# Substitutions in an antibody Fv against FliT

The target was the flagellar protein FliT from Vibrionaceae.

Target sequence: MSLDDVEVQMKHYIDSLEEFREVLFKRQLQWFELVEQQLDLMTPDKRREIAPYISEFNEDLAQLNTLIPNISEPLNHRLVLLRRYLNDD

Starting Fv, with each chain numbered sequentially: VH: QVQLRESGPGLVKPSQTLSLTCTVSGDSITRRIYFWNWIRQRPGRGLEWIGYIFLEEYTLYNPSLRSRIAISLETAKNQLSLRLSSVSAADTAIYYCARLLLRESGDIIILYFDFWGQGTLVTVSS VL: DIQMTQSPSSLSASVGDRVTITCRASHNVLNQLNWYQQKPGKAPKLLIYAIDKLQSGVPSRFSGSGSRTDFTLTISSLQPEDFAAYYCQQLSVFPWTFGQGTRLEIK

Predicted starting complex, target first:
Amino acid sequence: MSLDDVEVQMKHYIDSLEEFREVLFKRQLQWFELVEQQLDLMTPDKRREIAPYISEFNEDLAQLNTLIPNISEPLNHRLVLLRRYLNDD
Amino acid sequence: QVQLRESGPGLVKPSQTLSLTCTVSGDSITRRIYFWNWIRQRPGRGLEWIGYIFLEEYTLYNPSLRSRIAISLETAKNQLSLRLSSVSAADTAIYYCARLLLRESGDIIILYFDFWGQGTLVTVSS
Amino acid sequence: DIQMTQSPSSLSASVGDRVTITCRASHNVLNQLNWYQQKPGKAPKLLIYAIDKLQSGVPSRFSGSGSRTDFTLTISSLQPEDFAAYYCQQLSVFPWTFGQGTRLEIK
């Protein structure tokens, strides 16, 4: 495996993480729609009972939205450093 | 037609709780496709998102303020509320309420604040 | 948090000028980048959503472009009512964050 092959594989991992992030973002929109639809089927008492679970899940989704860019950005920086090294001779 | 209007005290003393109300007219705050938000603008600073409430119960808060914030709906009065505890001079700002639209149109995710209140200045001073 | 950095911080221009304001994000914000206009004493007003989509009622002299981390708001022929502050905002990662703003002033 050459250094050019390493660069290509590093980019493939980064691109895959960003594609996954896009899928997750779209799924969160669908999640909000599904929650809204289920509220129509519940009594007010039942809605209050499940509210903490839904709120905690939404916070967990928000944290997930942060995790992927926090990983992919350092990886991209390492790719930039490798490219500079390769281009400097 | 949809209008949002903030109200509350203009002056709050340090260590007290800041309480604001946003009255919504021309639409119901229980419409389920909207997130109801608070946003503030501190002097010489830009805009800062505080948090939202969705579907009457589901809140998300900016981590920088999370320990001091409570956002709620008063559905009988068609009102959104903000409580911010233990205030200091750093909490002096214009406070806005805003409605967030979130929906999907084809491959485009539509996400923006489509209606804002005109803002209310809160000064924290002894 | 995703940092949003606008350039320039302030700009003087004449009516009829072409104006460009940039916004750089510290992380990829996907397509979730909006532009707002704010006049003194008023709430922000949405101009552009999803990078380049013009909000209903906004003049066509406003346009947006960019991708991932680098974005531009352009006013093709500046009008007197365009002297205001402009803010970019990302909505891909919580907390949602705004740029520090660009003040556009009459020369």

All structures and binding effects described here were predicted by computation, and none was measured at the bench.

## The CDR3 loops and their neighbours

The first mutant carried heavy-chain E104Q, at a CDR-H3 glutamate that formed a salt bridge with target K26. Predicted affinity fell, and the starting design remained the current lead. The mutant could not be placed on the target with confidence. Glutamine has about the size of glutamate without its charge, so lost attraction to the lysine was a likely cause.

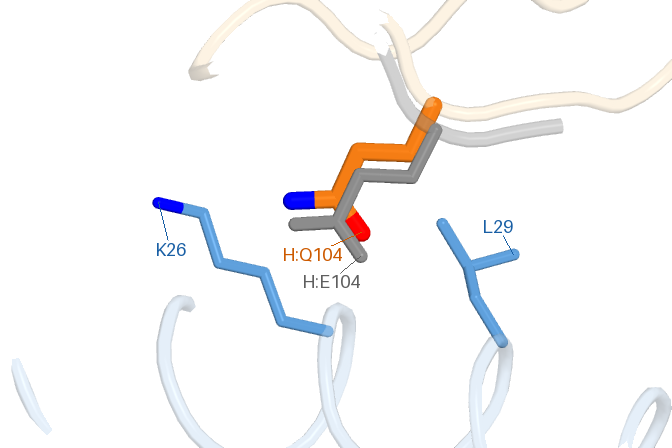
Heavy-chain E104Q beside target K26 and L29, with the old side chain gray, the new one orange and target residues blue. Only one of the repeated predictions is pictured each time, with dashes for its possible hydrogen bonds; the text counts only contacts that most of the models share.

Light-chain V93D changed a CDR-L3 valine that rested against target T66. This lowered predicted affinity, and the substitution was dropped. No reliable binding geometry emerged, but an aspartate may have paid too much to shed its water where a nonpolar side chain had sat.

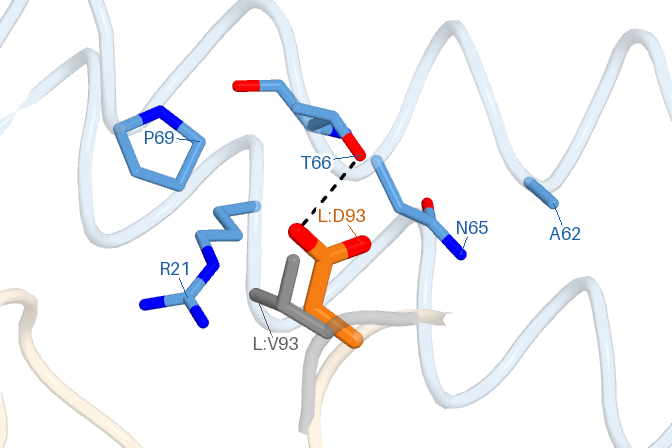
Light-chain V93D with target R21, A62, N65, T66 and P69.

Next, heavy-chain L60M was combined with light-chain N28H+F94Y. In CDR-H2, L60 touched target E59 and A62. In CDR-L1, N28 hydrogen-bonded to target E18 and had a backbone hydrogen bond with R21, while F94 in CDR-L3 lay against target A62 and had one with T66.

Predicted affinity held level, and the current lead stayed. The methionine reached target N58 and A62, the histidine touched target E18 with backbone bonds to R21 and E73, and the tyrosine kept only target A62. Heavy-chain R32 also lost its contacts, including a salt bridge to target D40. Gains and losses may have cancelled.

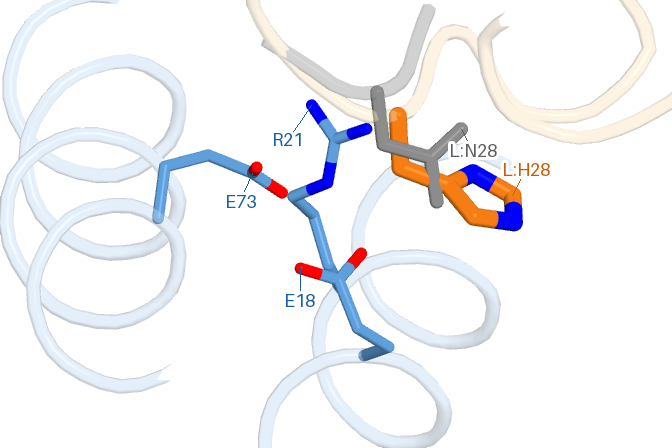
Light-chain N28H with target E18, R21 and E73.

Heavy-chain F54W + light-chain F94W enlarged two aromatic residues, the first on target F32 and the second at target A62 and T66. Predicted affinity rose, making this mutant the current lead. Both tryptophans preserved the earlier contacts, with heavy-chain W54 adding target V35 and light-chain W94 adding target Q63. Broader rings probably covered more helix surface, though neither substitution could be credited alone.

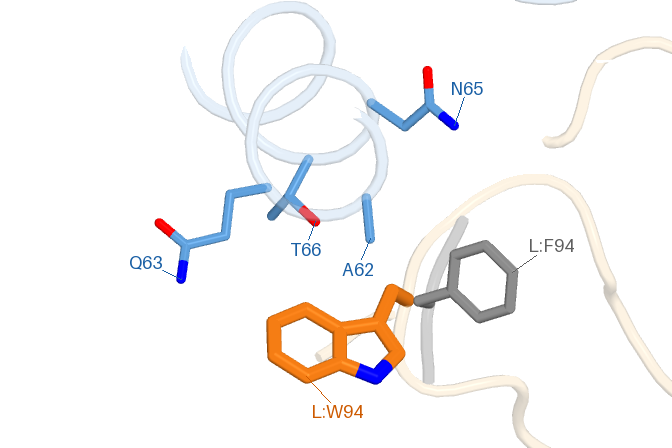
Light-chain F94W with target A62, Q63, N65 and T66.

Heavy-chain L55G+L60E came with light-chain V93N. In CDR-H2, L55 had grazed target V35, E36 and L39, and L60 had met target E59 and A62; the valine lay on target T66. Predicted affinity fell sharply, and the set was discarded without a dependable model of its complex. A new acid near target E59 and the loss of nonpolar surface were plausible causes that could not be separated.

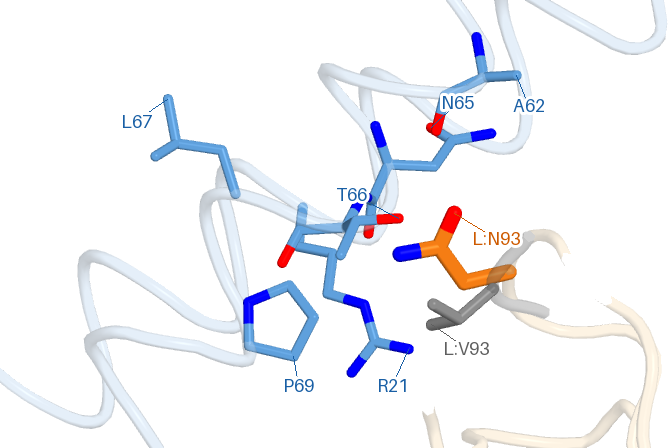
Light-chain V93N, overlaid on the current lead's pose, with target R21, A62, N65, T66, L67 and P69.

## The CDR1 loops and nearby CDR3 packing

Heavy-chain R31F replaced a CDR-H1 arginine that had no lasting contact with FliT. Predicted affinity was essentially unchanged, so the arginine stayed. The phenylalanine found no steady partner either, suggesting that this side chain lay outside the working interface.

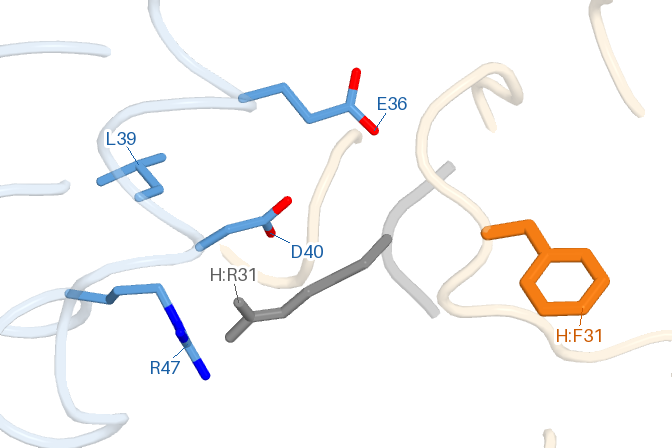
Heavy-chain R31F with target E36, L39, D40 and R47.

Light-chain N28K altered the asparagine that hydrogen-bonded to target E18 and now had backbone bonds with R21 and E73. The result was a fall in predicted affinity, and the asparagine was retained. Lysine formed a salt bridge with target E22 and still touched E18, but kept only the R21 hydrogen bond. Bonds from light-chain H27 to target N70 and from light-chain S92 to target R21 also disappeared. The new charge pair apparently did not repay the disturbed network.

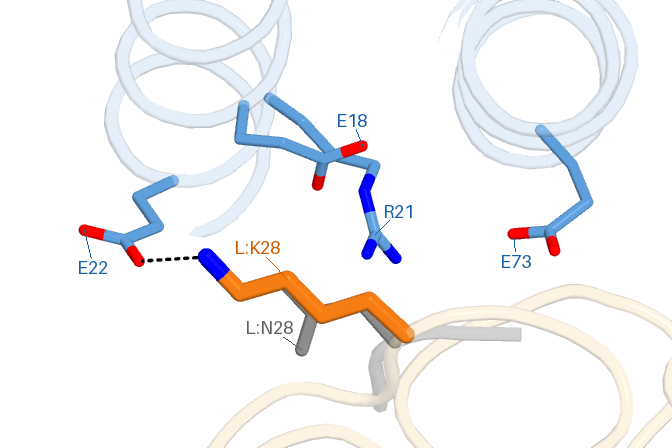
Light-chain N28K with target E18, R21, E22 and E73.

Heavy-chain I109L + light-chain L30I exchanged isomers around target F25. Both original residues touched that ring, the isoleucine also meeting target L29 and the leucine target R21 and E22. Predicted affinity fell steeply, and neither substitution was kept. The complex could not be modelled confidently. Since side-chain size was conserved, branching probably mattered at one or both sites.

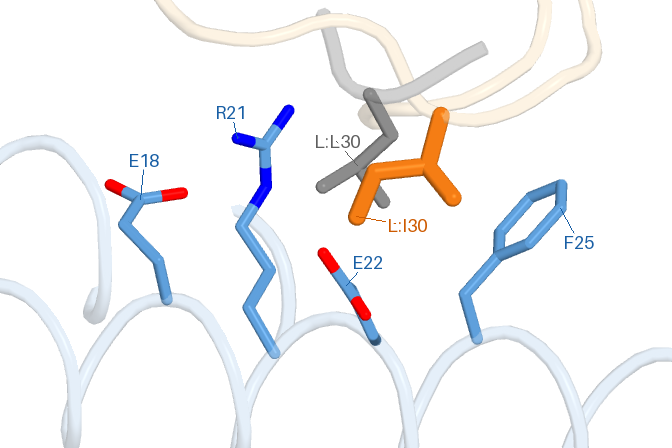
Light-chain L30I with target E18, R21, E22 and F25.

In CDR-H3, heavy-chain L102M replaced a leucine lying against target L29 and F32. Predicted affinity rose, and the mutant became the current lead. Methionine touched the same residues, so the contacts did not explain the gain. Its flexible, unbranched chain may have fitted this hydrophobic patch more comfortably.

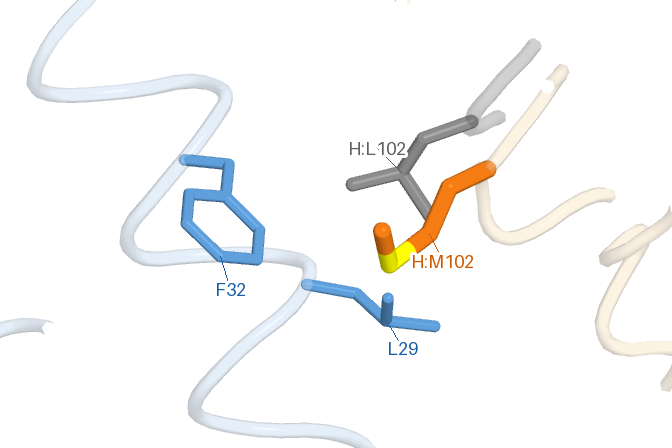
Heavy-chain L102M with target L29 and F32.

Light-chain W94L removed the ring that covered target A62 and Q63, at a residue with a backbone bond to target T66. Predicted affinity hardly moved, and tryptophan stayed. Leucine only brushed target A62 and T66, and heavy-chain L60 lost its contact with target A62. This tolerance hinted that the large ring contributed less than its contacts implied.

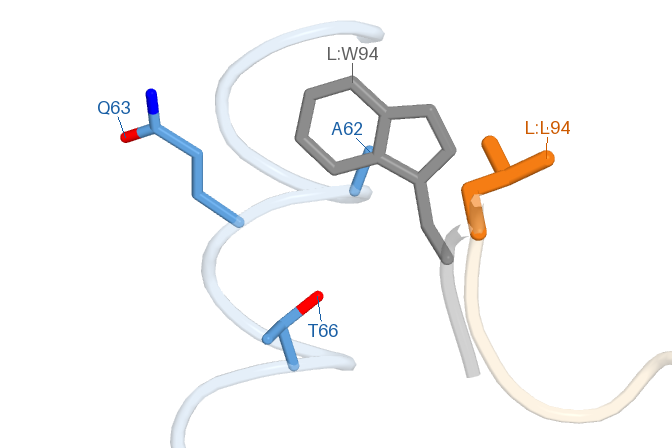
Light-chain W94L with target A62, Q63 and T66.

## Around CDR-H2

Heavy-chain Y58G was joined by light-chain L30N+V93A. The tyrosine had sat among target L39, A51, I54 and S55, the leucine against target R21 and E22, and the valine on target T66. Predicted affinity fell, leaving the current lead in place.

Glycine made no stable contact, asparagine kept only target E22, and alanine skimmed target R21, N65 and P69. New hydrogen bonds linked heavy-chain R32 and Y52 to target E36 and N58, respectively. Lost packing probably outweighed them, although no single site could be blamed.

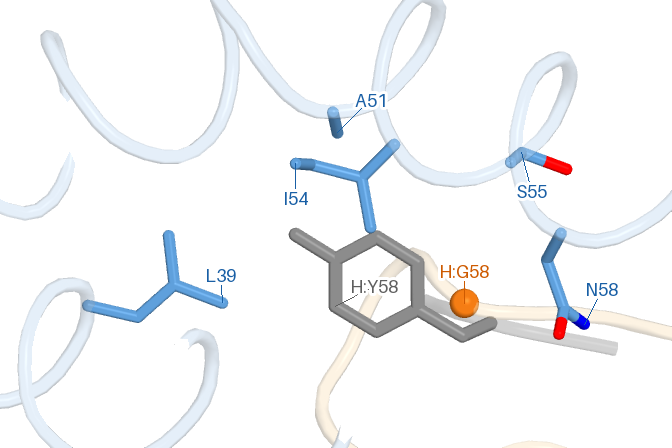
Heavy-chain Y58G with target L39, A51, I54, S55 and N58.

Heavy-chain Y58I changed only that tyrosine, with its contacts to target L39, A51, I54 and S55. A rise in predicted affinity made this the current lead. Isoleucine kept the nonpolar partners and released the serine. Nearby, heavy-chain Y52 gained a hydrogen bond to target N58, and heavy-chain L55 and E57 settled against target V35 and R48, respectively. A compact hydrophobic side chain may have let the whole loop seat better.

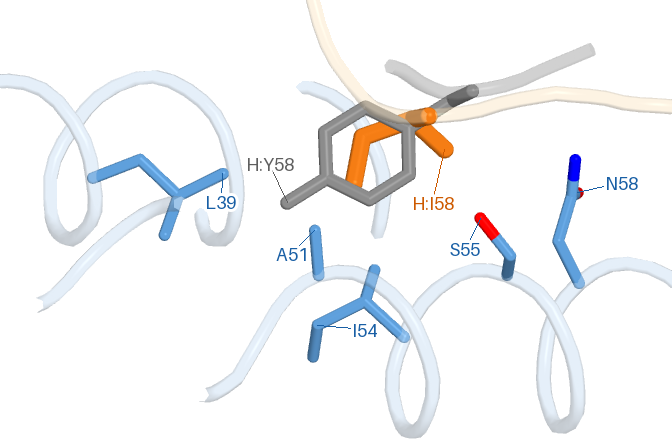
Heavy-chain Y58I with target L39, A51, I54, S55 and N58.

Heavy-chain I58V then shortened the isoleucine touching target L39, A51 and I54. Predicted affinity stayed about the same, and isoleucine was carried forward. Valine met target I54 and S55. Heavy-chain L55 and E57 lost some packing, while heavy-chain R32 reached target R47. The site seemed to accept either branched aliphatic residue.

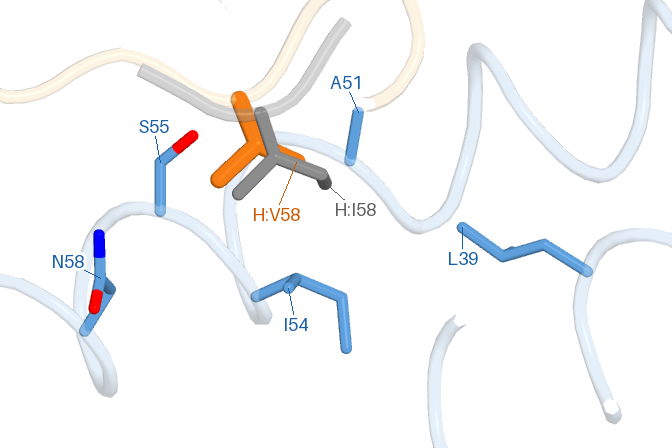
Heavy-chain I58V with target L39, A51, I54, S55 and N58.

Heavy-chain L55N put an amide in place of the leucine on target V35 and E36. There was no clear shift in predicted affinity, and the current lead stood. Asparagine touched target L39 instead. A salt bridge formed between heavy-chain E57 and target R48, while one between light-chain R68 and target E18 was lost. Leucine's packing here appeared replaceable.

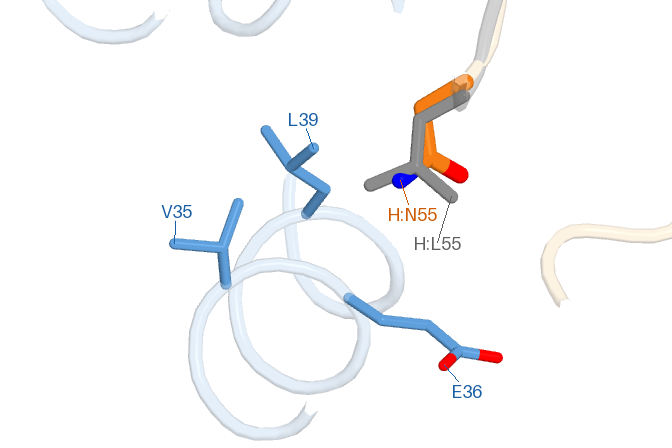
Heavy-chain L55N with target V35, E36 and L39.

Heavy-chain E57L removed the charge from a residue lying along target R48 and A51. Predicted affinity was little changed, so glutamate remained. Leucine kept both contacts and added target R47 and a backbone hydrogen bond with S55. The extra packing may merely have offset lost attraction to the arginines.

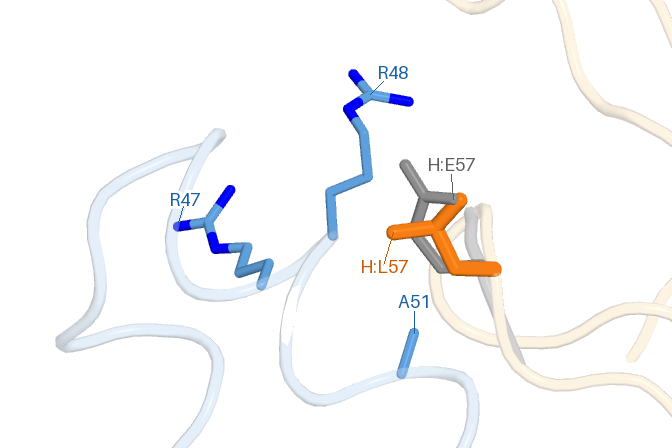
Heavy-chain E57L with target R47, R48 and A51.

Heavy-chain L60S trimmed the leucine on target E59 and A62. With predicted affinity about level, it was not adopted. Serine scarcely reached target E59, and heavy-chain Y52 lost its bond to target N58. However, backbone hydrogen bonds appeared from heavy-chain Y61 to target E59 and from light-chain W94 to target N65, and light-chain V93 moved from target T66 to P69. Small adjustments across the interface seemed to compensate.

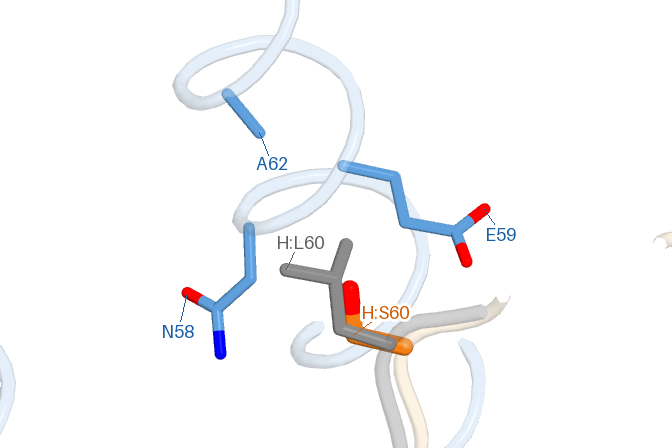
Heavy-chain L60S with target N58, E59 and A62.

## Along the target helix from R21 to E36

Heavy-chain R32S+L111Q was combined with light-chain S92G. The CDR-H1 arginine had touched target E36 and formed a salt bridge with D40, the CDR-H3 leucine lay on target F25, and the CDR-L3 serine hydrogen-bonded to target R21. Predicted affinity rose, and all three substitutions entered the current lead.

The new serine kept target E36, glutamine only grazed target F25, and glycine held target R21 by a backbone hydrogen bond. Light-chain L30 shifted from target E22 onto E18 and F25, and light-chain V93 gained target P69. Heavy-chain L55 and E104 lost packing on target V35 and K26, respectively. Better seating of the light chain might have explained the gain, but the individual contributions were unresolved.

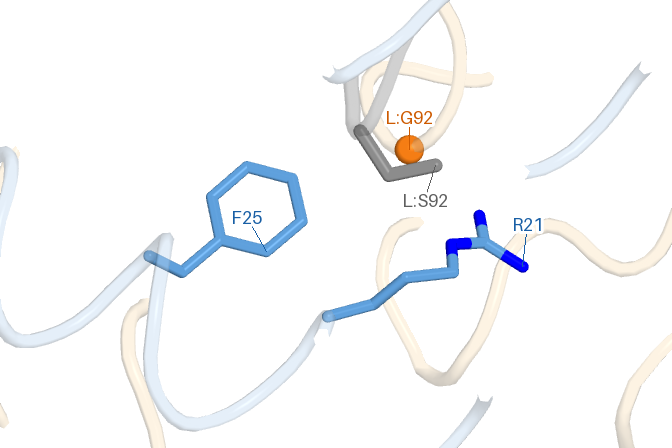
Light-chain S92G with target R21 and F25.

Heavy-chain E56N+I109V came with light-chain K53R. Of the original residues, only the isoleucine had steady contacts, with target F25, K26 and L29. Predicted affinity showed no real change, and the current lead was retained. Valine kept the same partners, while the other two positions remained unengaged. A few contacts appeared elsewhere, including a hydrogen bond from heavy-chain S32 to target E36. Valine shares isoleucine's branching near the backbone, which may have preserved the fit.

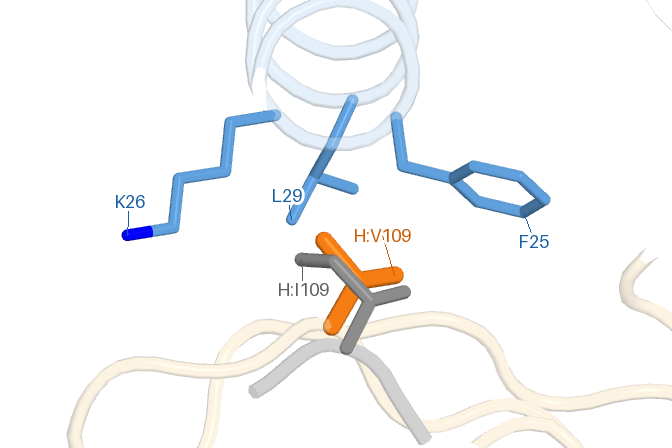
Heavy-chain I109V with target F25, K26 and L29.

## The whole interface

The best design carried heavy-chain R32S+F54W+Y58I+L102M+L111Q and light-chain S92G+F94W. Its predicted affinity was far above that of the starting Fv, and its interface was modelled with confidence.

Final Fv: VH: QVQLRESGPGLVKPSQTLSLTCTVSGDSITRSIYFWNWIRQRPGRGLEWIGYIWLEEITLYNPSLRSRIAISLETAKNQLSLRLSSVSAADTAIYYCARLLMRESGDIIIQYFDFWGQGTLVTVSS VL: DIQMTQSPSSLSASVGDRVTITCRASHNVLNQLNWYQQKPGKAPKLLIYAIDKLQSGVPSRFSGSGSRTDFTLTISSLQPEDFAAYYCQQLGVWPWTFGQGTRLEIK

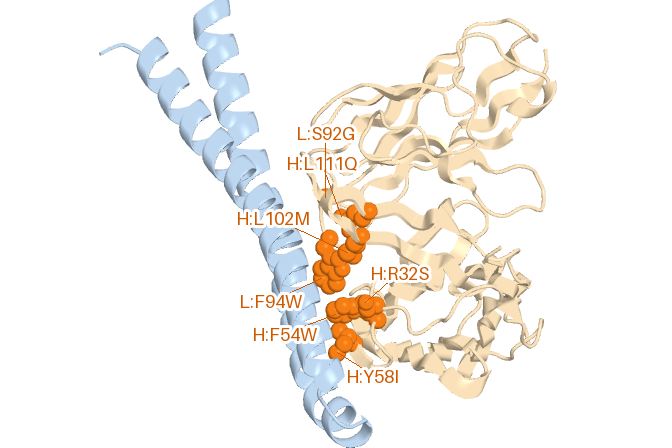
The final complex, with FliT pale blue, the Fv pale orange and side chains that differ from the start as orange spheres.

The predictions favored well-fitted hydrophobic side chains along the FliT helices. The clearest cases were methionine at heavy-chain 102, against target F32, and isoleucine or valine at heavy-chain 58, near target I54. Tryptophan at heavy-chain 54, over target F32 and V35, was favored together with tryptophan at light-chain 94, where leucine served about as well. Around target F25, the favored designs had isoleucine or valine at heavy-chain 109 and leucine at light-chain 30.

Among polar residues, the predictions preferred asparagine to lysine at light-chain 28 and, in the starting design, glutamate to glutamine at heavy-chain 104 near target K26. Small residues at heavy-chain 32 and light-chain 92, with glutamine at heavy-chain 111, were supported only as a set. Heavy-chain 31, 55, 57 and 60 each tolerated a change of character.

The predictions argued against aspartate at light-chain 93, against swapping both isomers beside target F25, and against replacing several packing residues at once with tiny or polar ones. An added salt bridge or extra contacts did not reliably raise predicted affinity, and side-chain fit appeared to matter more.